The target was a pheromone from Sordariomycetes.

Target sequence: MAKLFAIILATVAAISGVQAQSCPGNARLCGSEIVNDYQCVERASLIFLTPVGNEPEDCIFPTNEFGEPQARGTACCAIGRCTPSGNSAICD

Starting nanobody, numbered sequentially along the chain: QVQLVESGGGLVQPGRSLRLSCAASGYDIRDFSTAWYRQAPGKQRELVASIFSDGITGYADSVKGRFTISRDNGKNTVYLQMNSLKPEDTAVYYCNVGFGEYWGQGTQVTVSS

The predicted pose of the binder on its target:
């Protein structure tokens, strides 16, 4: 119960803050990391960056210095083959 | 400190055009993607159009060919040009920055004969 109050007072601003909502900058991330782990971009937006015929979760998205995913440079793995590896995801 | 102000909504007849503006302050629109969402009564909010930080644009199928997203970096403003409006385009339109981080208050678009 005490943790709920601390979340409301301090973490609401932090959760909604710019830094908390950004993806890692200058990275290559699986769409699964972006949507499910970092939660920095909603899936519907990531679809616009995703090559036709692919699920965003299976693609590697480069991010710019501000953590924004880019369409340019996005490459897709086979289904289920995008593997997070810090800031340098791979297709395995 | 980040502020987004939408404007340009209104009541128009089918087939007419409107241009929505999203004036941003507190950041540079070139550094983050901007998207337009819309929400009709009783429906979930849906993504309409995006302009990404590198200038690439994307559109929902329901608006492709009729709507155009653009930006004026000198005015730090993103626009949604809406042509050939239909009654099904009636909604509150929101601009959004940083993939959900910041939202404007919305502007009502009503297309009615």
């Amino acid at each position: 119960m005490a943790k709920l109050f601390a979340i409301i007072l301090a973490t609401v601003a932090a959760i909604s803050g710019v830094q908390a909502q950004s993806c890692p900058g200058n990275a290559r991330l699986c769409g699964s990391e972006i949507v499910n782990d970092y939660q920095c971009v909603e899936r519907a937006s990531l679809i616009f960056l995703t090559p036709v015929g692919n699920e965003p979760e299976d693609c590697i998205f480069p991010t710019n210095e501000f953590g924004e995913p880019q369409a340019r440079g996005t490459a897709c793995c086979a289904i289920g083959r995008c593997t997070p590896s810090g800031n340098s995801a791979i297709c395995d | 400190q980040v502020q987004l102000v939408e404007s340009g909504g209104g009541l128009v007849q089918p087939g007419r055009s409107l241009r929505l503006s999203c004036a941003a302050s507190g950041y540079d629109i070139r550094d983050f993607s901007t998207a337009w969402y819309r929400q009709a009564p009783g429906k979930q909010r849906e993504l309409v159009a995006s302009i990404f930080s590198d200038g690439i644009t994307g559109y929902a199928d329901s608006v492709k060919g009729r709507f155009t997203i653009s930006r004026d970096n000198g005015k730090n403003t993103v626009y949604l040009q809406m042509n050939s409006l239909k009654p099904e385009d009636t909604a509150v339109y929101y601009c959004n920055v940083g993939f959900g981080e910041y939202w404007g208050q919305g502007t009502q678009v009503t297309v009615s004969s």

All the structures here were computed, and each effect reflects how a model judged the predicted interface, with nothing measured in an experiment.

The first step changed I to F at position 29, in the binder's CDR1, where the isoleucine had no steady contact with the target. The mutant was a poorer predicted binder, and the model could not place it with confidence. Lost contacts could not explain this, although the larger ring may have disturbed the shape of the loop. The starting design remained the current lead.

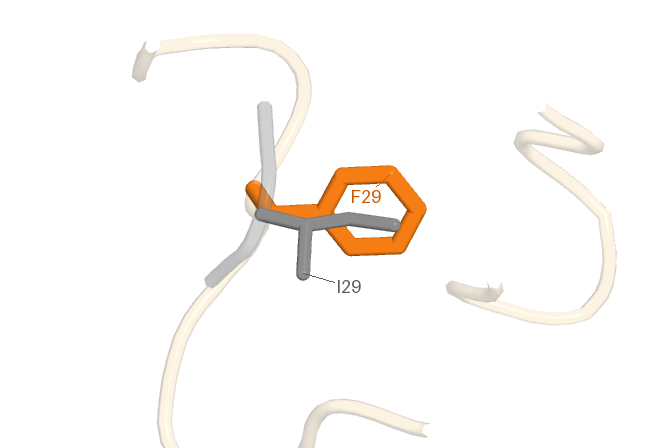
I to F at position 29, with no target residue near enough to draw; in the close-ups, old side chains are gray, new ones orange and target residues blue. Only one of the repeated predictions is pictured each time, with dashes for its possible hydrogen bonds; the discussion ignores those that don't recur across predictions.

The second step changed S to H at position 33, also in CDR1. The serine had hydrogen bonded to the target's E68 through both its backbone and its side chain. This mutation gave a better predicted binder and was carried forward. The histidine kept only the backbone bond, but the pose shifted and the binder's S53 gained a backbone hydrogen bond to E68. The benefit may therefore have come from how the loops settled around that glutamate.

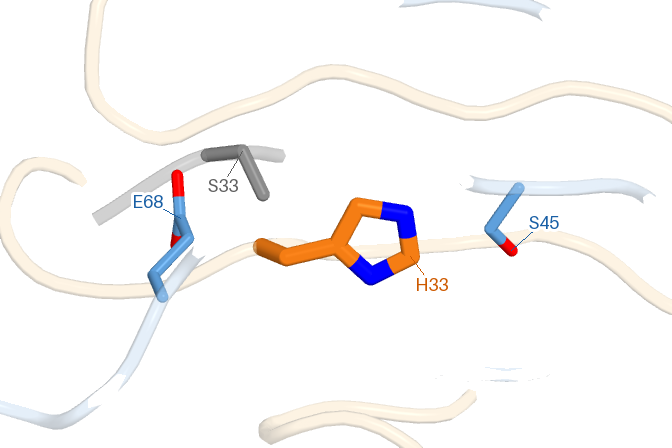
S to H at position 33, with the target's S45 and E68.

Next came G to V at position 58, in CDR2, where the glycine only grazed the target's F48. The result was a far poorer predicted binder, with no reliable pose. Glycine takes up very little room and allows backbone angles that other residues resist, so a branched side chain may have crowded the site or strained the loop.

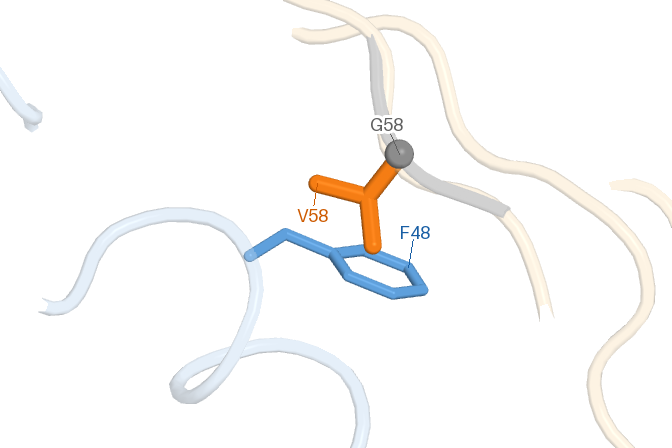
G to V at position 58, with the variant laid onto the earlier pose beside the target's F48.

The fourth step moved to CDR3 with F to V at position 99. The phenylalanine had rested against the target's V41, E68 and P69. With valine, the design was a poorer predicted binder than the current lead. The pose shifted, and the valine lay against the target's S22 instead. The binder's F32 and H33 made new contacts with E68, while its S53 lost its hydrogen bonds to that residue. Valine was probably too small to cover the surface that the ring had occupied.

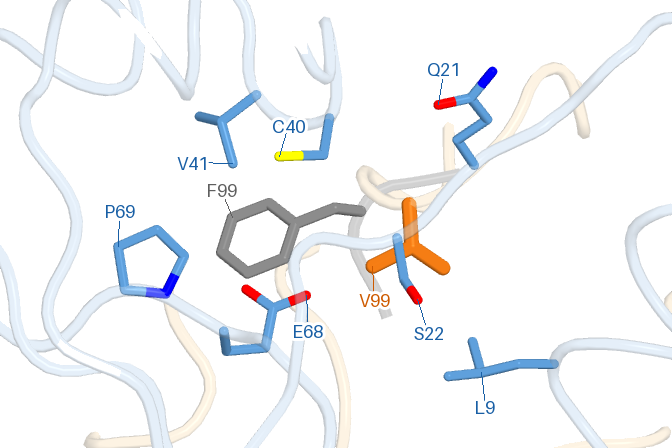
F to V at position 99, with target residues including S22, V41, E68 and P69.

The fifth step tried F to L at position 99, replacing the same ring on the target's V41, E68 and P69. This too was a poorer predicted binder. In the altered pose, the leucine merely brushed the target's Q21 and S22. The binder's F32 and H33 again picked up contacts, and its S53 again let go of E68. Leucine is hydrophobic and closer to phenylalanine in size, which suggested that the flat shape of the ring mattered as well.

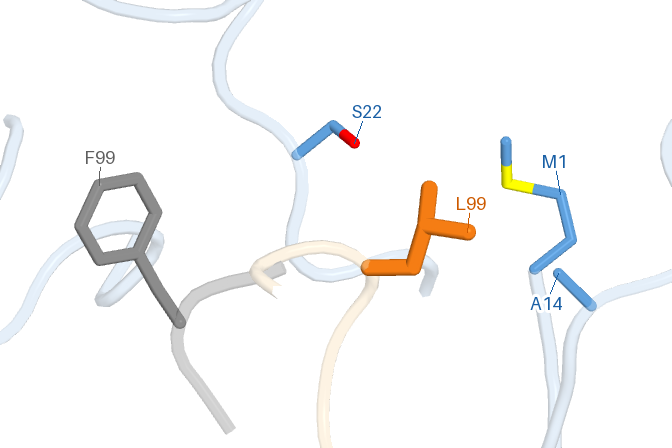
F to L at position 99, with the old binder laid onto the new pose and the target's M1, A14 and S22 drawn.

In the sixth step, F to I at position 99 put another aliphatic residue in place of the ring that met the target's V41, E68 and P69. A far poorer predicted binder resulted. The isoleucine hardly reached the target's S22, and the shifted pose lost the bonds from the binder's S53 to E68 with no gains elsewhere. None of these aliphatic side chains held the original patch, so the aromatic ring seemed to help fix the position of the whole nanobody.

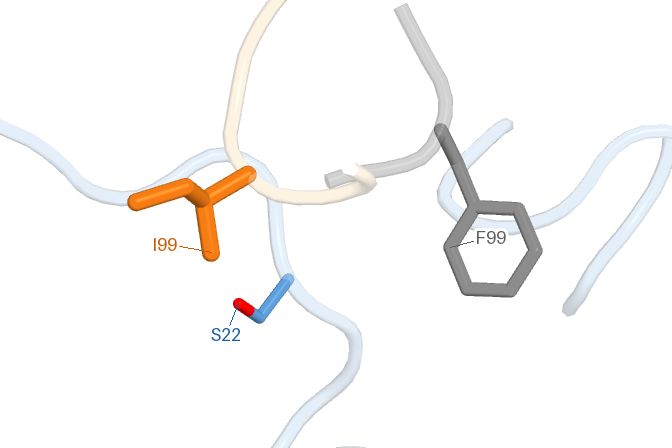
F to I at position 99, with the old binder laid onto the new pose and the target's S22 drawn.

The seventh step changed G to I at position 58, the glycine lying lightly against the target's F48. The variant was a far poorer predicted binder, and the model found no convincing placement for it. Like valine, isoleucine branches right next to the backbone, and the same crowding or strain could have been responsible.

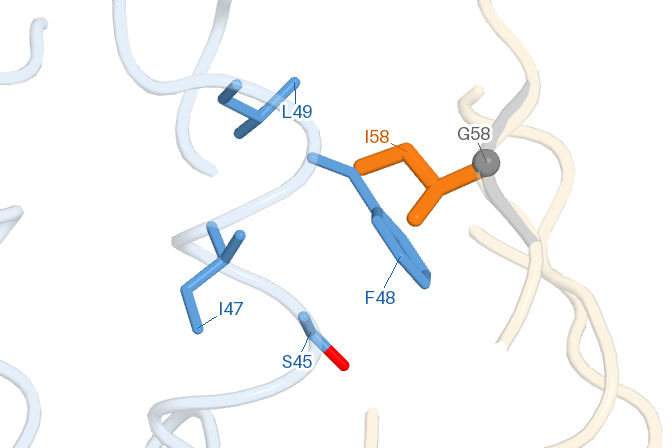
G to I at position 58, with the variant laid onto the earlier pose and the target's S45, I47, F48 and L49 drawn.

The eighth step was F to V at position 32, in CDR1, where the ring had packed against the target's F66. The mutant was about as good a predicted binder as the current lead, which stayed in place. The pose moved, and the valine made only slight contact with the target's E68. The pairing of the two phenylalanines apparently contributed little that the interface could not do without.

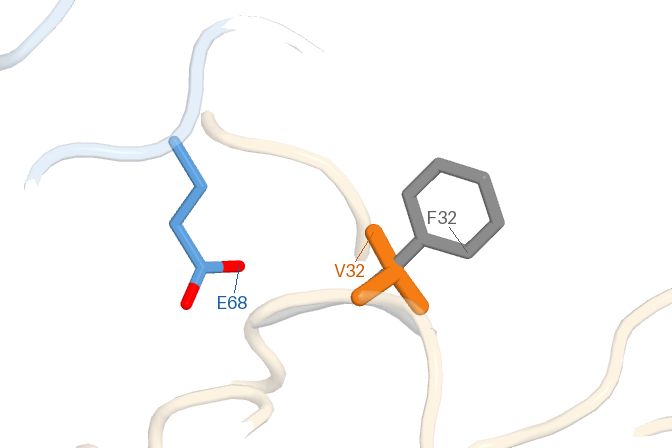
F to V at position 32, with the old binder laid onto the new pose and the target's E68 drawn.

The ninth step changed I to Y at position 56, in CDR2. The isoleucine had only just reached the target's L49 and A71. Tyrosine made the design a better predicted binder, and it became the current lead, now carrying H33 and Y56. The ring packed against both L49 and A71, probably because it was long and broad enough to close the gap. The pose also adjusted: the binder's D31 gained a backbone hydrogen bond to the target's N64, its F32 packed against E68, and its S53 traded its bonds to E68 for one to Q70. Some of the gain may have come from this rearrangement.

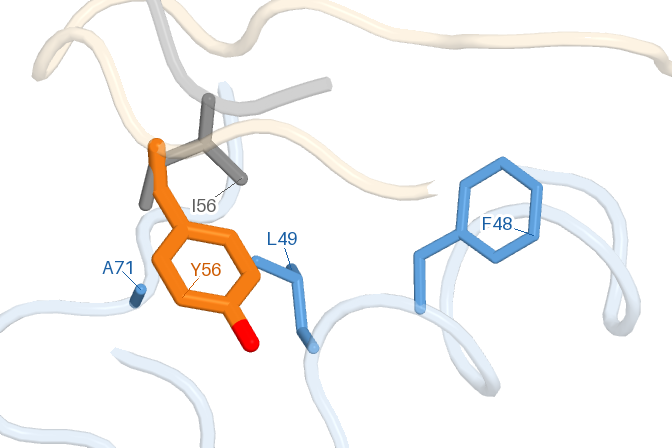
I to Y at position 56, with the target's F48, L49 and A71.

The tenth step introduced G to F at position 100, a CDR3 site with no lasting contact with the target. The design became a far poorer predicted binder. The new ring found no steady partner either, and the pose changed. The neighboring F99 left the target's S45 and picked up Q21 and S22. Although the binder's H33 gained a hydrogen bond to E68, its D31 and D54 lost theirs to the target's N64 and R72. The glycine may have given CDR3 the freedom to present F99 properly.

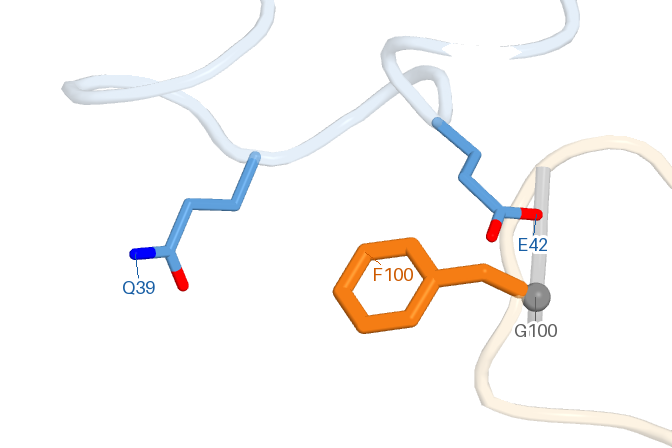
G to F at position 100, with the old binder laid onto the new pose and the target's Q39 and E42 drawn.

The eleventh step repeated F to L at position 99, this time with Y56 present. In the current lead, the phenylalanine lay against the target's V41, S45, E68 and P69. The leucine version was a far poorer predicted binder and had no trustworthy pose. The added packing in CDR2 evidently could not make up for losing the CDR3 ring.

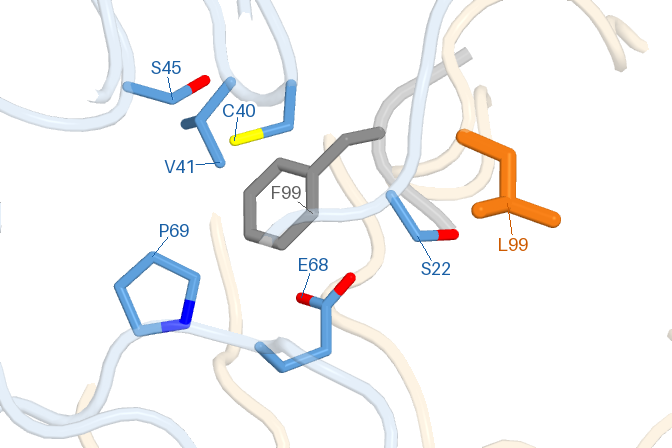
F to L at position 99, with target residues including V41, S45, E68 and P69.

The twelfth step was D to N at position 31, in CDR1. The aspartate had packed against the target's F66 and hydrogen bonded to N64 through its backbone. The mutant was neither a better nor a poorer predicted binder to any clear degree, so the aspartate stayed. Asparagine kept both interactions. A backbone bond and a similarly shaped side chain seemed to be enough here, with or without the negative charge.

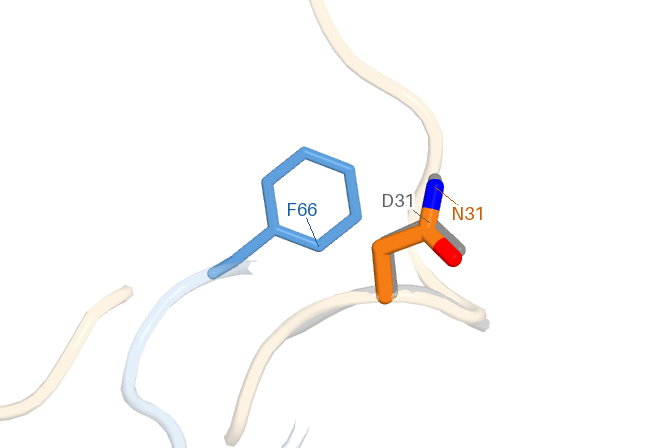
D to N at position 31, with the target's F66.

The thirteenth step changed D to Q at position 54, in CDR2. This aspartate had packed against the target's Q70 and hydrogen bonded to the backbone of A71 and R72. Glutamine produced a far poorer predicted binder, which the model could not dock confidently. A short carboxylate is well suited to accepting hydrogen bonds from backbone NH groups, and the longer, neutral amide probably could not reproduce that fit. Length and charge changed together, so their effects could not be separated.

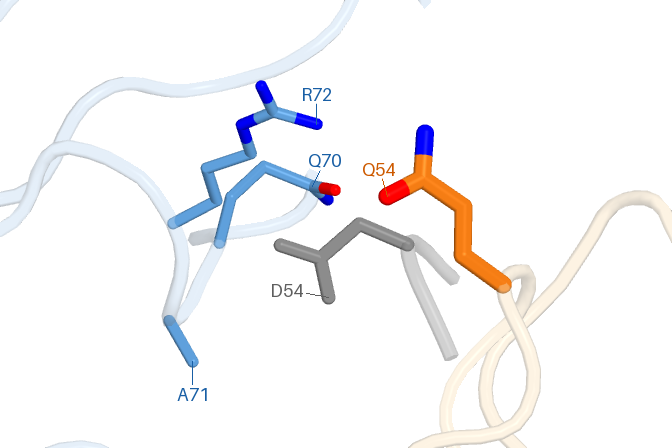
D to Q at position 54, with the target's Q70, A71 and R72.

The fourteenth step made the mutation H to F at position 33, where the histidine's backbone had hydrogen bonded to the target's E68. It was a far poorer predicted binder, and its pose was uncertain. The backbone bond alone did not explain this, since phenylalanine could in principle make it too. Serine and histidine are both polar, however, and a larger, nonpolar ring may have sat badly beside the charged glutamate.

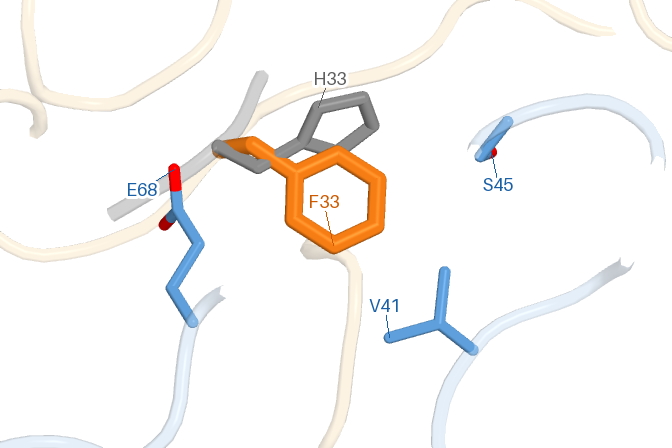
H to F at position 33, with the target's V41, S45 and E68.

The fifteenth step changed F to H at position 32. In the current lead, this CDR1 ring had packed against the target's F5, F66 and E68. The mutation yielded a far better predicted binder, which took over as the current lead. Histidine kept the packing against F66 and E68 and added a hydrogen bond to E68, while the contact with F5 disappeared and the binder's D31 came off F66. The new bond was the likeliest source of the gain, since neither phenylalanine nor the valine tried earlier could offer a polar side chain to the glutamate.

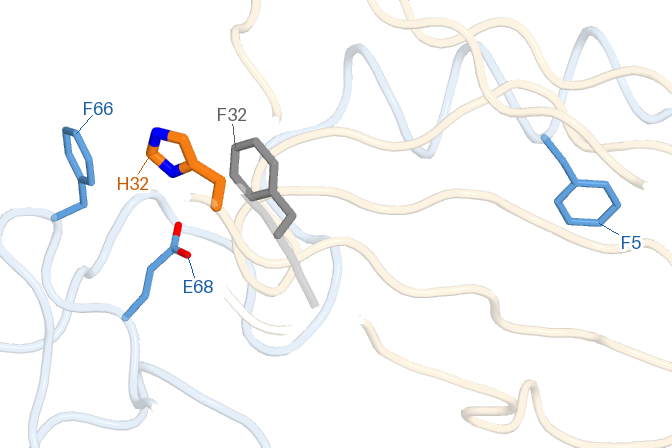
F to H at position 32, with the target's F5, F66 and E68.

The sixteenth step tried G to T at position 58, where the glycine still made only glancing contact with the target's F48. The outcome was a far poorer predicted binder. Threonine did pack against F48, and in the shifted pose the binder's D31 reached F66 and its F52 reached Q70 and A71. However, the framework residue Y37 lost its hydrogen bond and packing with the target's E42, and the binder's L47 came away from A44. Added bulk at position 58 seemed to lever the framework off the target, which would also fit the valine and isoleucine results.

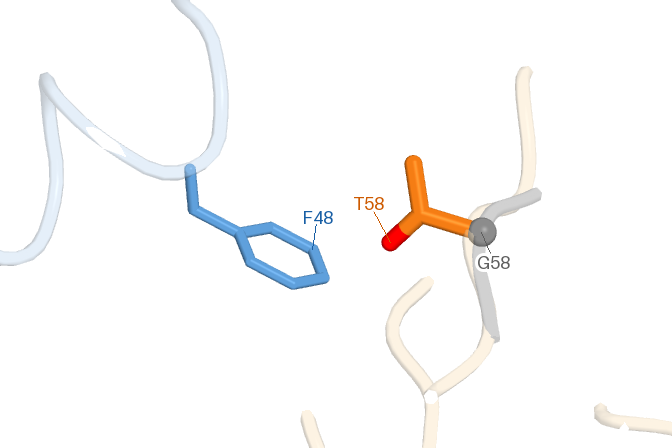
G to T at position 58, with the old binder laid onto the new pose and the target's F48 drawn.

The best design overall carried F to H at position 32, S to H at position 33 and I to Y at position 56. It was a far better predicted binder than the starting nanobody, and its interface was modelled with confidence.

Final sequence: QVQLVESGGGLVQPGRSLRLSCAASGYDIRDHHTAWYRQAPGKQRELVASIFSDGYTGYADSVKGRFTISRDNGKNTVYLQMNSLKPEDTAVYYCNVGFGEYWGQGTQVTVSS

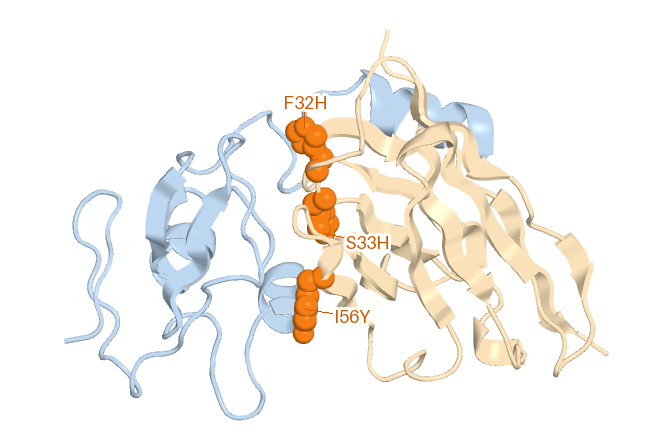
The final complex, with the target in pale blue, the binder in pale orange and the side chains that differ from the start as orange spheres.

Taken together, the predictions favored polar partners for the target's E68 and aromatic rings on the hydrophobic surfaces nearby. Histidine suited binder positions 32 and 33, the first bonding to E68 through its side chain and the second through its backbone. Position 99 needed phenylalanine, among the residues tried, to cover the target's V41, S45, E68 and P69, and tyrosine at position 56 reached L49 and A71. Aspartate was preferred at position 54, against the backbone of the target's A71 and R72, whereas position 31 accepted aspartate or asparagine.

The rest of the modelled interface was never mutated, so its preferences remained untested. The binder's Y37 bonded to the target's E42 and its S53 to N64 and Q70, while its L47, S50 and F52 lay along the target helix around F48.

The predictions argued against aliphatic residues at binder position 99, glutamine at 54, and phenylalanine at 29, 33 or 100. They also favored keeping glycine at position 58, where every branched replacement gave a far poorer predicted binder, even one that made closer contact with the target.